# Varying an antibody against an ArnR1-like winged helix protein

The surface this antibody covers is mostly helical, with two neighboring tyrosines, Y59 and Y60, beside the acidic D58. Their helix continues through M63, K64, R65 and S67. Another helix contributes Y49 and R53, and a loop carries R26 and R27. All belong to the target, an archaeal ArnR1-like winged helix-turn-helix domain-containing protein.

Target sequence: MQSLHNIEGKNIKEMDALEIALSLKRRPAYVQCYCILKCVSMNSNLKLYQLSRLLGLDYYQVMKRVSELSIKGFLHIKNGTISITDDGIKLKDALESLIMLLHAKDVDEEDVSKRLSLYEILA

Starting antibody Fv: VH: EVQLLESGGGLVQPGGSLRLSCAASGFTLIKYAMSWVRQAPGKGLEWVSSIFAYMDTTYYADSVKGRFTISRDNSKNTLYLQMNSLRAEDTAVYYCARHGSGGFSDSDGDDVWGQGTTVTVSS VL: QAVLTQPASLSASPGASASLTCTLRSGIDVGEYWIYWYQQKPGSPPQYLLRYYSDSHKQQGSGVPSRFSGSKDASANAGILLISGLQSEDEADYYCMIVDEGNEVFGGGTKLTVL

Backbone model:
């Protein structure tokens, strides 16, 4: 009978990674990419301006991140709409785990991104 | 240090063609969304065209669709605007602009404008 | 009709504050847009000042004095550029911009005179 008390994600509503990411005063590139991947995974047929409005991210920031993700095969743009690929889902899940871990340890995400060169991987 | 330098403006007759260039220095052009914005004498700013970071996806104002083509040559770090079927109302100073992106540094968030190049369309 | 409306002119005294408005048309909500602000002096290209979405999500241009700030007035459906401690060098044209459905849309500009 371990199901409910063991997992923060099972029964107790906790701040999810998207809520954490959107609450940050400064959002490094990997956080912006996570927000985009998550939003596109939850909503079909999104365009750039809709992503900008839903996430409160600057339009040109969204454009840059979407372009980077698309060239690397994490997103696909078709007829002006954005969809997530299988690799995009894997990246989304990896970034989610990273964001949750850093939040639990109260670690500055911008500092970790610099040290782990995550910006170079996503750029 | 980051600079944009437009060239290729001049006097042209209605129906003529002209190609504007925008040489970028201090940054890698393909990493940023770029725009052309024009200003007719004594008038305000009017957006003309934009191109995605990393991708060849483009947008155009309705007033120039089908007549103007934005492009870039990454080996020369240069943005172009090919203007065909020019009209008197295309007379303006044409600015090249780099849009801020949400990179790691706050200074990557700055929009940067060139000095402009003048296009005059008259008989 | 115009997507963004700015008053054509505004005057204020040195040392005072100027509040420049950028009103969005009915049918679009200022709360959903980043508002970009640019300064242009005669004979010069536009210069980036700042962009504003909320107090938690904003960006000040490099080298732009902190006396320049952005805000929004939701009841007026408007973006606001506040310039405090006005100096004679602040006399310029000021443009707002939003991205609407992939298009950059500029306001008509406000000529600020510092008397």

All structures and outcomes here are computational predictions, not measurements, and real binding may differ.

Antibody residues carry H: or L: for the heavy or light chain, and target residues have no prefix. Numbering is sequential along each chain. Each step mutates the best design so far, called the baseline, and is compared with it.

## Step 1: H:M55W + L:W34L

H:M55 in CDR-H2 rests against S67, I71 and I77. L:W34 in CDR-L1 lies on L57 and D58 and hydrogen bonds to the backbone of G56 and L57. Changing them to tryptophan and leucine is predicted to be damaging.

The variant cannot be placed reliably on the target. Leucine lacks tryptophan's hydrogen bond donor, and the new heavy-chain ring may be too bulky, so either mutation could be responsible.

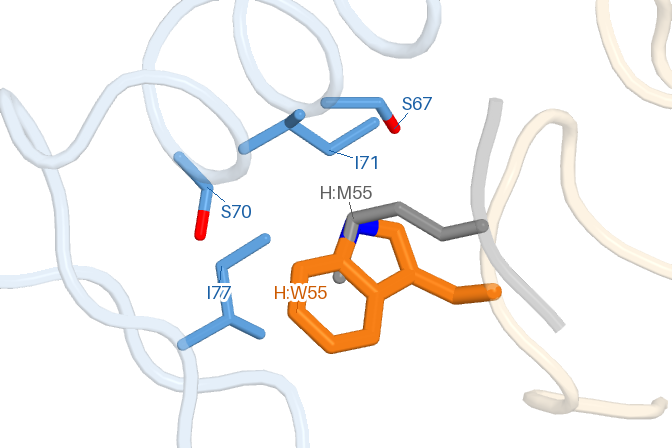
H:M55W is shown with S67, S70, I71 and I77, with the old side chain gray, the new one orange and target residues blue. Throughout, dashed lines are the polar contacts of just the one model drawn; the text goes by what most predictions agree on, which may be fewer bonds.

## Step 2: H:H99D + L:E104F

Both original residues touch Y60, H:H99 from CDR-H3 and L:E104 from CDR-L3, and the glutamate also hydrogen bonds to it. With aspartate and phenylalanine in their places, computed binding goes down.

The new contacts are uncertain. Phenylalanine cannot keep the hydrogen bond, and aspartate offers the tyrosine less surface, but this pair does not separate the two effects.

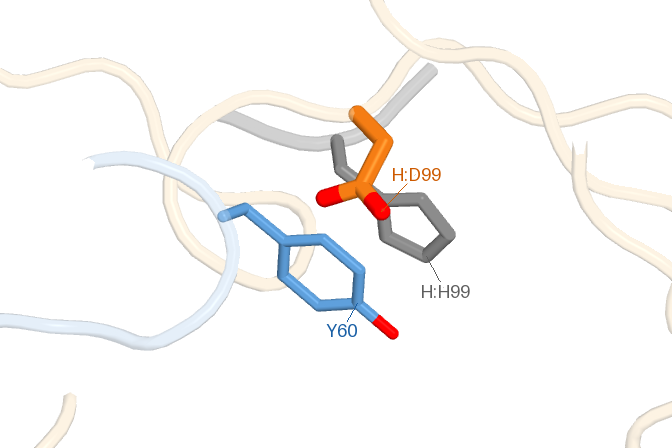
H:H99D appears beside Y60, with the variant laid onto the earlier design's pose.

## Step 3: L:Y36V + L:E101L

L:Y36 in CDR-L1 touches D58 and Y60 and hydrogen bonds to D58, while L:E101 in CDR-L3 leans on Y49. Substituting valine and leucine gives a poorer predicted binder.

No dependable pose emerges. Valine's short reach and missing hydroxyl are a plausible cause, though the leucine may contribute.

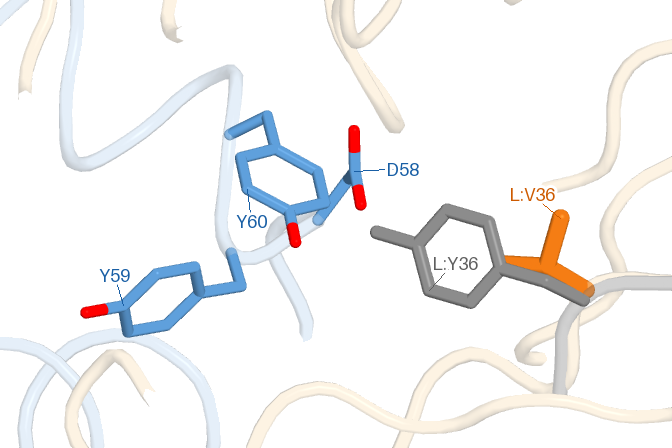
L:Y36V is overlaid on the earlier design's pose, near D58, Y59 and Y60.

## Step 4: H:I51V + L:E104W

H:I51 in CDR-H2, which has no consistent target contact, becomes valine. L:E104, the hydrogen bond partner of Y60, becomes tryptophan. Predicted affinity is lower.

The binding geometry is unresolved. Losing the carboxylate beside Y60 is the more direct explanation, but an indirect effect of the valine cannot be excluded.

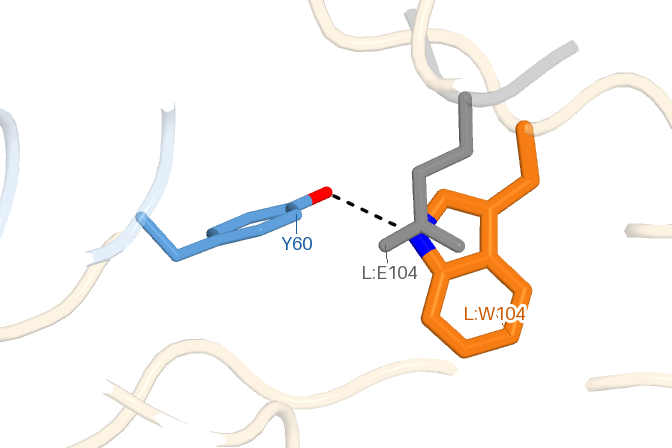
L:E104W is drawn next to Y60.

## Step 5: L:E104R

Here the glutamate bonded to Y60 changes alone, to positively charged arginine. The mutation is expected to reduce affinity.

Where the arginine would sit is unclear. Glutamate can accept a hydrogen bond from a tyrosine hydroxyl, whereas arginine is a longer donor, so the position may need a modestly sized acceptor.

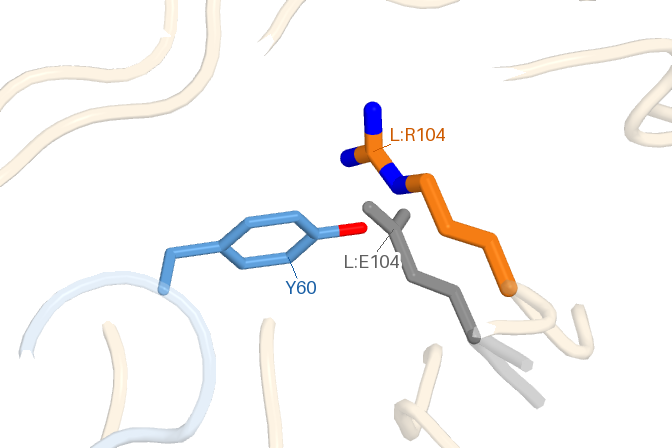
L:E104R is shown with Y60.

## Step 6: L:V99Y

L:V99 in CDR-L3 nestles against both Y59 and Y60. When it becomes tyrosine, computed binding goes down.

There is no trustworthy pose to inspect, but a large ring probably crowds a space that valine already fills.

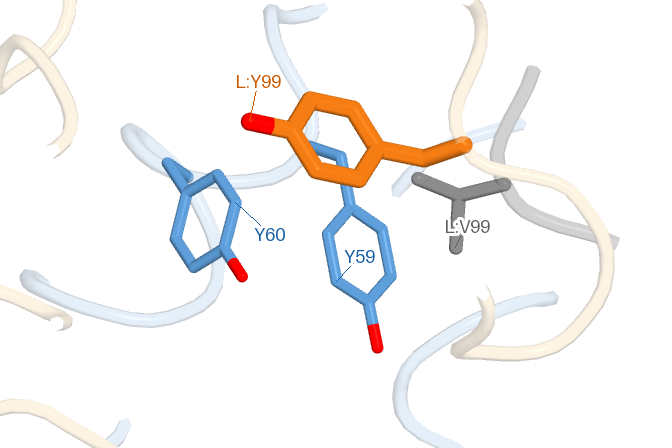
L:V99Y appears with Y59 and Y60.

## Step 7: H:D106Q

H:D106 in CDR-H3 forms a salt bridge with R26. Replacing it with glutamine is predicted to be damaging, and the starting design remains the baseline.

The variant's contacts cannot be assigned, but a neutral amide cannot form a salt bridge. Negative charge likely matters near this basic patch.

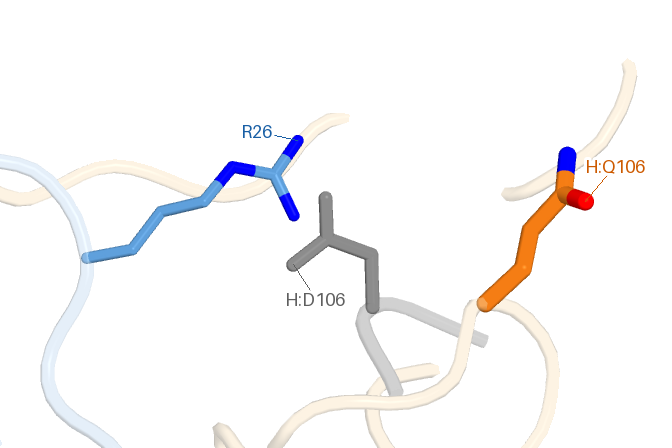
H:D106Q is shown near R26, with the variant placed on the earlier design's pose.

## Step 8: H:F52Q + H:F104D

Two phenylalanines become polar. H:F52 in CDR-H2 touches L48 and M63, and H:F104 in CDR-H3 lies against P28, E110, S113, K114 and Y119. Predicted affinity is much higher, and both mutations enter the baseline.

H:Q52 keeps the M63 contact and adds a hydrogen bond to S67. H:D104 retains only Y119, so its contacts do not explain the gain, although its charge may suit the basic residues nearby. Neither mutation can take the credit from this step alone.

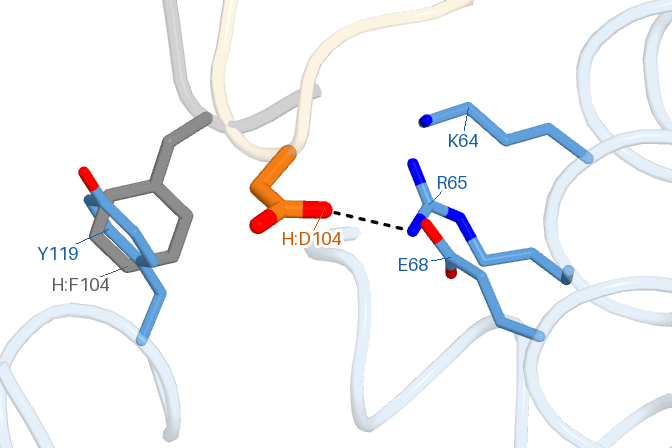
H:F104D is drawn with K64, R65, E68 and Y119, with the old binder laid onto the new pose.

## Step 9: L:E104F

L:E104 still touches and hydrogen bonds to Y60 in the new baseline. Phenylalanine here, now with no accompanying mutation, makes a far poorer predicted binder.

Its placement is uncertain, but the result suggests that an aromatic neighbor for Y60 cannot replace a hydrogen bond acceptor. That reading also fits the tryptophan and arginine variants.

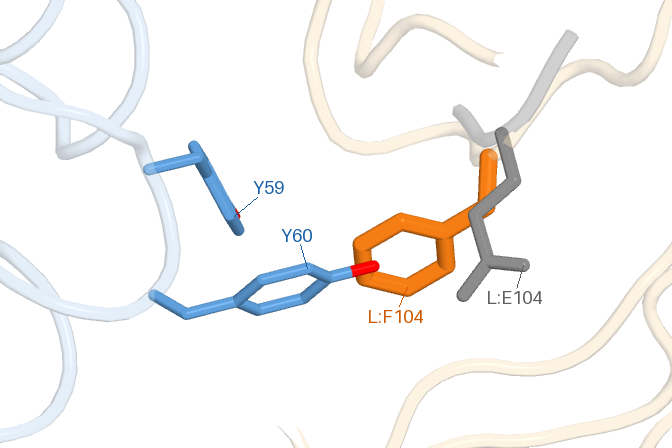
L:E104F is shown beside Y59 and Y60.

## Step 10: L:W34H + L:G102L

L:W34 covers L57 and D58 and hydrogen bonds to the G56 backbone, while L:G102 in CDR-L3 just grazes Y59. Introducing histidine and leucine is expected to reduce affinity sharply.

The model settles on no reliable arrangement. Histidine may cover too little of the target loop, or leucine may crowd or strain CDR-L3.

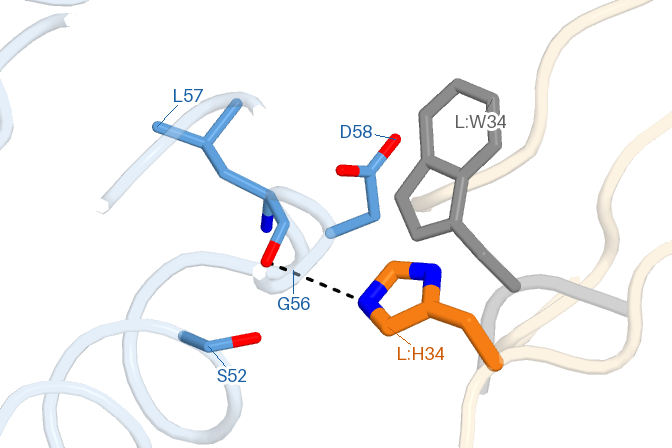
L:W34H appears with S52, G56, L57 and D58.

## Step 11: H:D104W

H:D104, which rests against Y119, becomes tryptophan. Computed binding goes down steeply, so the aspartate stays.

Although the new contacts are unknown, this single mutation isolates the position. A small acidic side chain seems to suit these largely basic surroundings better than a big aromatic one.

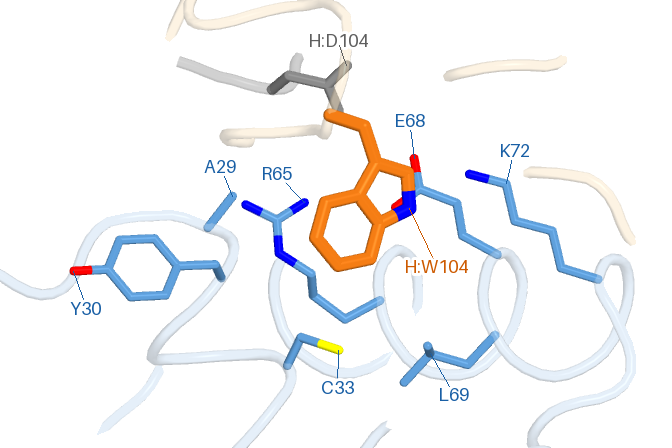
H:D104W is shown among A29, Y30, C33, R65, E68, L69 and K72.

## Step 12: H:S101T

H:S101 in CDR-H3 makes only glancing contact with Y60, Q61, K64 and R65. Threonine, which adds a methyl group, is predicted to be advantageous and joins the baseline.

H:T101 settles against K64, and its backbone hydrogen bonds to Q61. The branched side chain may fill a small gap and steady the loop while keeping a hydroxyl available.

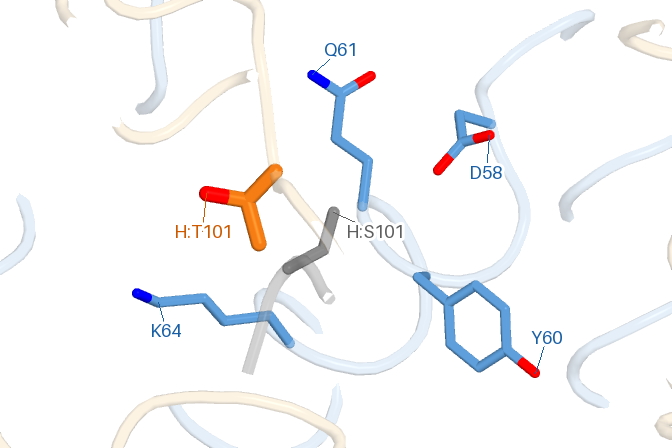
H:S101T is drawn with D58, Y60, Q61 and K64.

## Step 13: H:D104F + L:E101D

In this baseline, H:D104 touches A29, hydrogen bonds to its backbone and forms a salt bridge with R65. It reverts to phenylalanine, while L:E101, against Y49, shortens to aspartate. Predicted affinity is far lower.

No convincing pose results. Losing the heavy-chain carboxylate is a likely cause, in line with step 11, but the shorter light-chain residue may also fit Y49 less well.

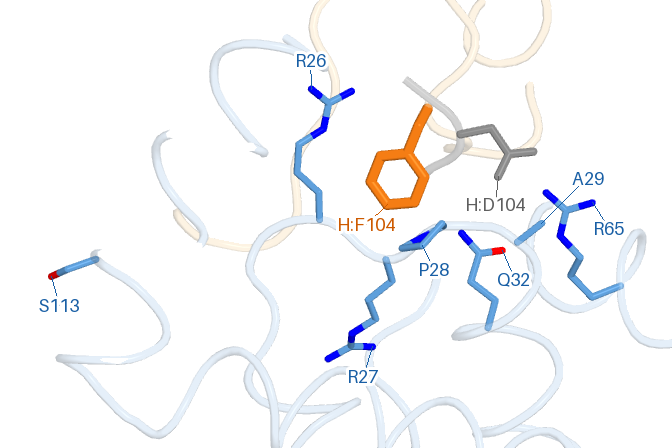
H:D104F appears with R26, R27, P28, A29, Q32, R65 and S113.

## Step 14: L:G102D

L:G102 has no side chain and only brushes Y49 and Y59. Aspartate here is expected to enhance affinity greatly, and it is carried forward.

L:D102 lies against both tyrosines and hydrogen bonds to Y59 and the Y49 backbone, probably anchoring CDR-L3. The leucine in step 10 had no side-chain groups for such bonds.

Elsewhere, H:A33 gains contact with M63, the H:G102 backbone bonds to D58, and H:T101 bonds to Q61 through its side chain instead of its backbone. L:H57 loses a hydrogen bond to the backbone of target L22.

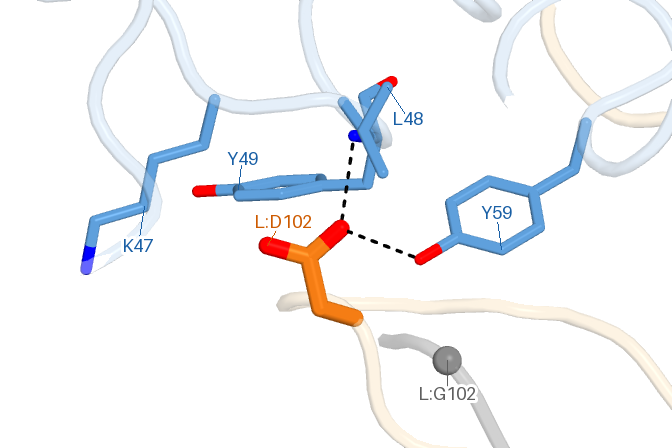
L:G102D is shown with K47, L48, Y49 and Y59.

## Step 15: H:H99A + H:D104F

H:H99 sits against Y60. H:D104 now touches R27 and Q32, forms a salt bridge with R27, and makes backbone-mediated hydrogen bonds with R26 and R27. Changing them to alanine and phenylalanine is predicted to be damaging, and the baseline stands.

H:A99 still reaches Y60, but H:F104 touches only P28. The heavy-chain contacts gained in step 14 disappear, while hydrogen bonds form from the H:K31 backbone to K64, the H:T101 backbone to Q61, and L:Y33 to R53. These apparently fail to offset the aspartate's lost interactions, though the alanine may share the blame.

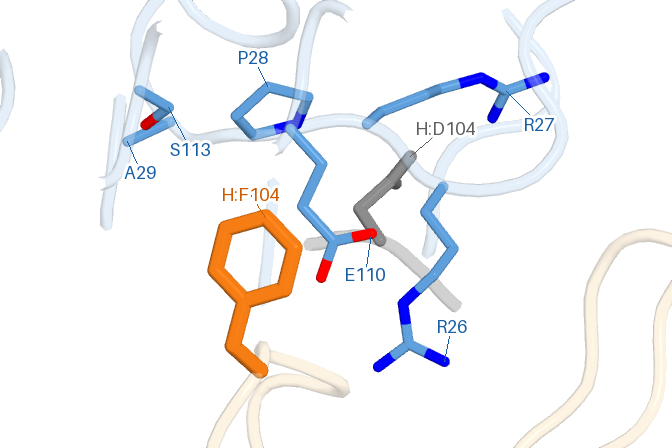
H:D104F is drawn with R26, R27, P28, A29, E110 and S113, with the old binder overlaid on the new pose.

## The resulting design

The best design of the series comes from step 14 and carries H:F52Q + H:S101T + H:F104D + L:G102D. It is a far better predicted binder than the start, and its interface is modelled with confidence.

Final sequence: VH: EVQLLESGGGLVQPGGSLRLSCAASGFTLIKYAMSWVRQAPGKGLEWVSSIQAYMDTTYYADSVKGRFTISRDNSKNTLYLQMNSLRAEDTAVYYCARHGTGGDSDSDGDDVWGQGTTVTVSS VL: QAVLTQPASLSASPGASASLTCTLRSGIDVGEYWIYWYQQKPGSPPQYLLRYYSDSHKQQGSGVPSRFSGSKDASANAGILLISGLQSEDEADYYCMIVDEDNEVFGGGTKLTVL

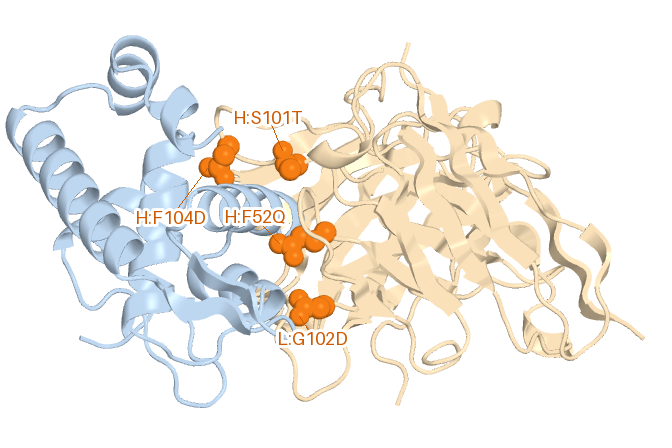
The whole final complex is shown with the target pale blue, the binder pale orange and the side chains that differ from the start as orange spheres.

## What this target wants from a binder

The predictions favor a close fit around D58, Y59 and Y60. Aromatic L:W34 and L:Y36 supply packing and hydrogen bonds, L:R51 pairs with D58, compact L:V99 meets both tyrosines, and H:H99 rests on Y60. Carboxylates at L:102 and L:104 give the tyrosines hydrogen bond partners.

Toward the basic patch, they favor aspartates at H:104 and H:106, which pair with R27 and R65 in the final model. The partners of H:D104 shift between baselines, so its small size and charge are better supported than any single contact. Along the helix, threonine is preferred to serine at H:101, and glutamine at H:52 bonds to S67, though it is never tested alone.

The predictions argue against aromatics at H:104, L:99 and L:104, a positive charge at L:104, and a neutral amide at H:106. Shrinking L:W34 or L:Y36 also looks unfavorable, although that evidence comes only from paired mutations.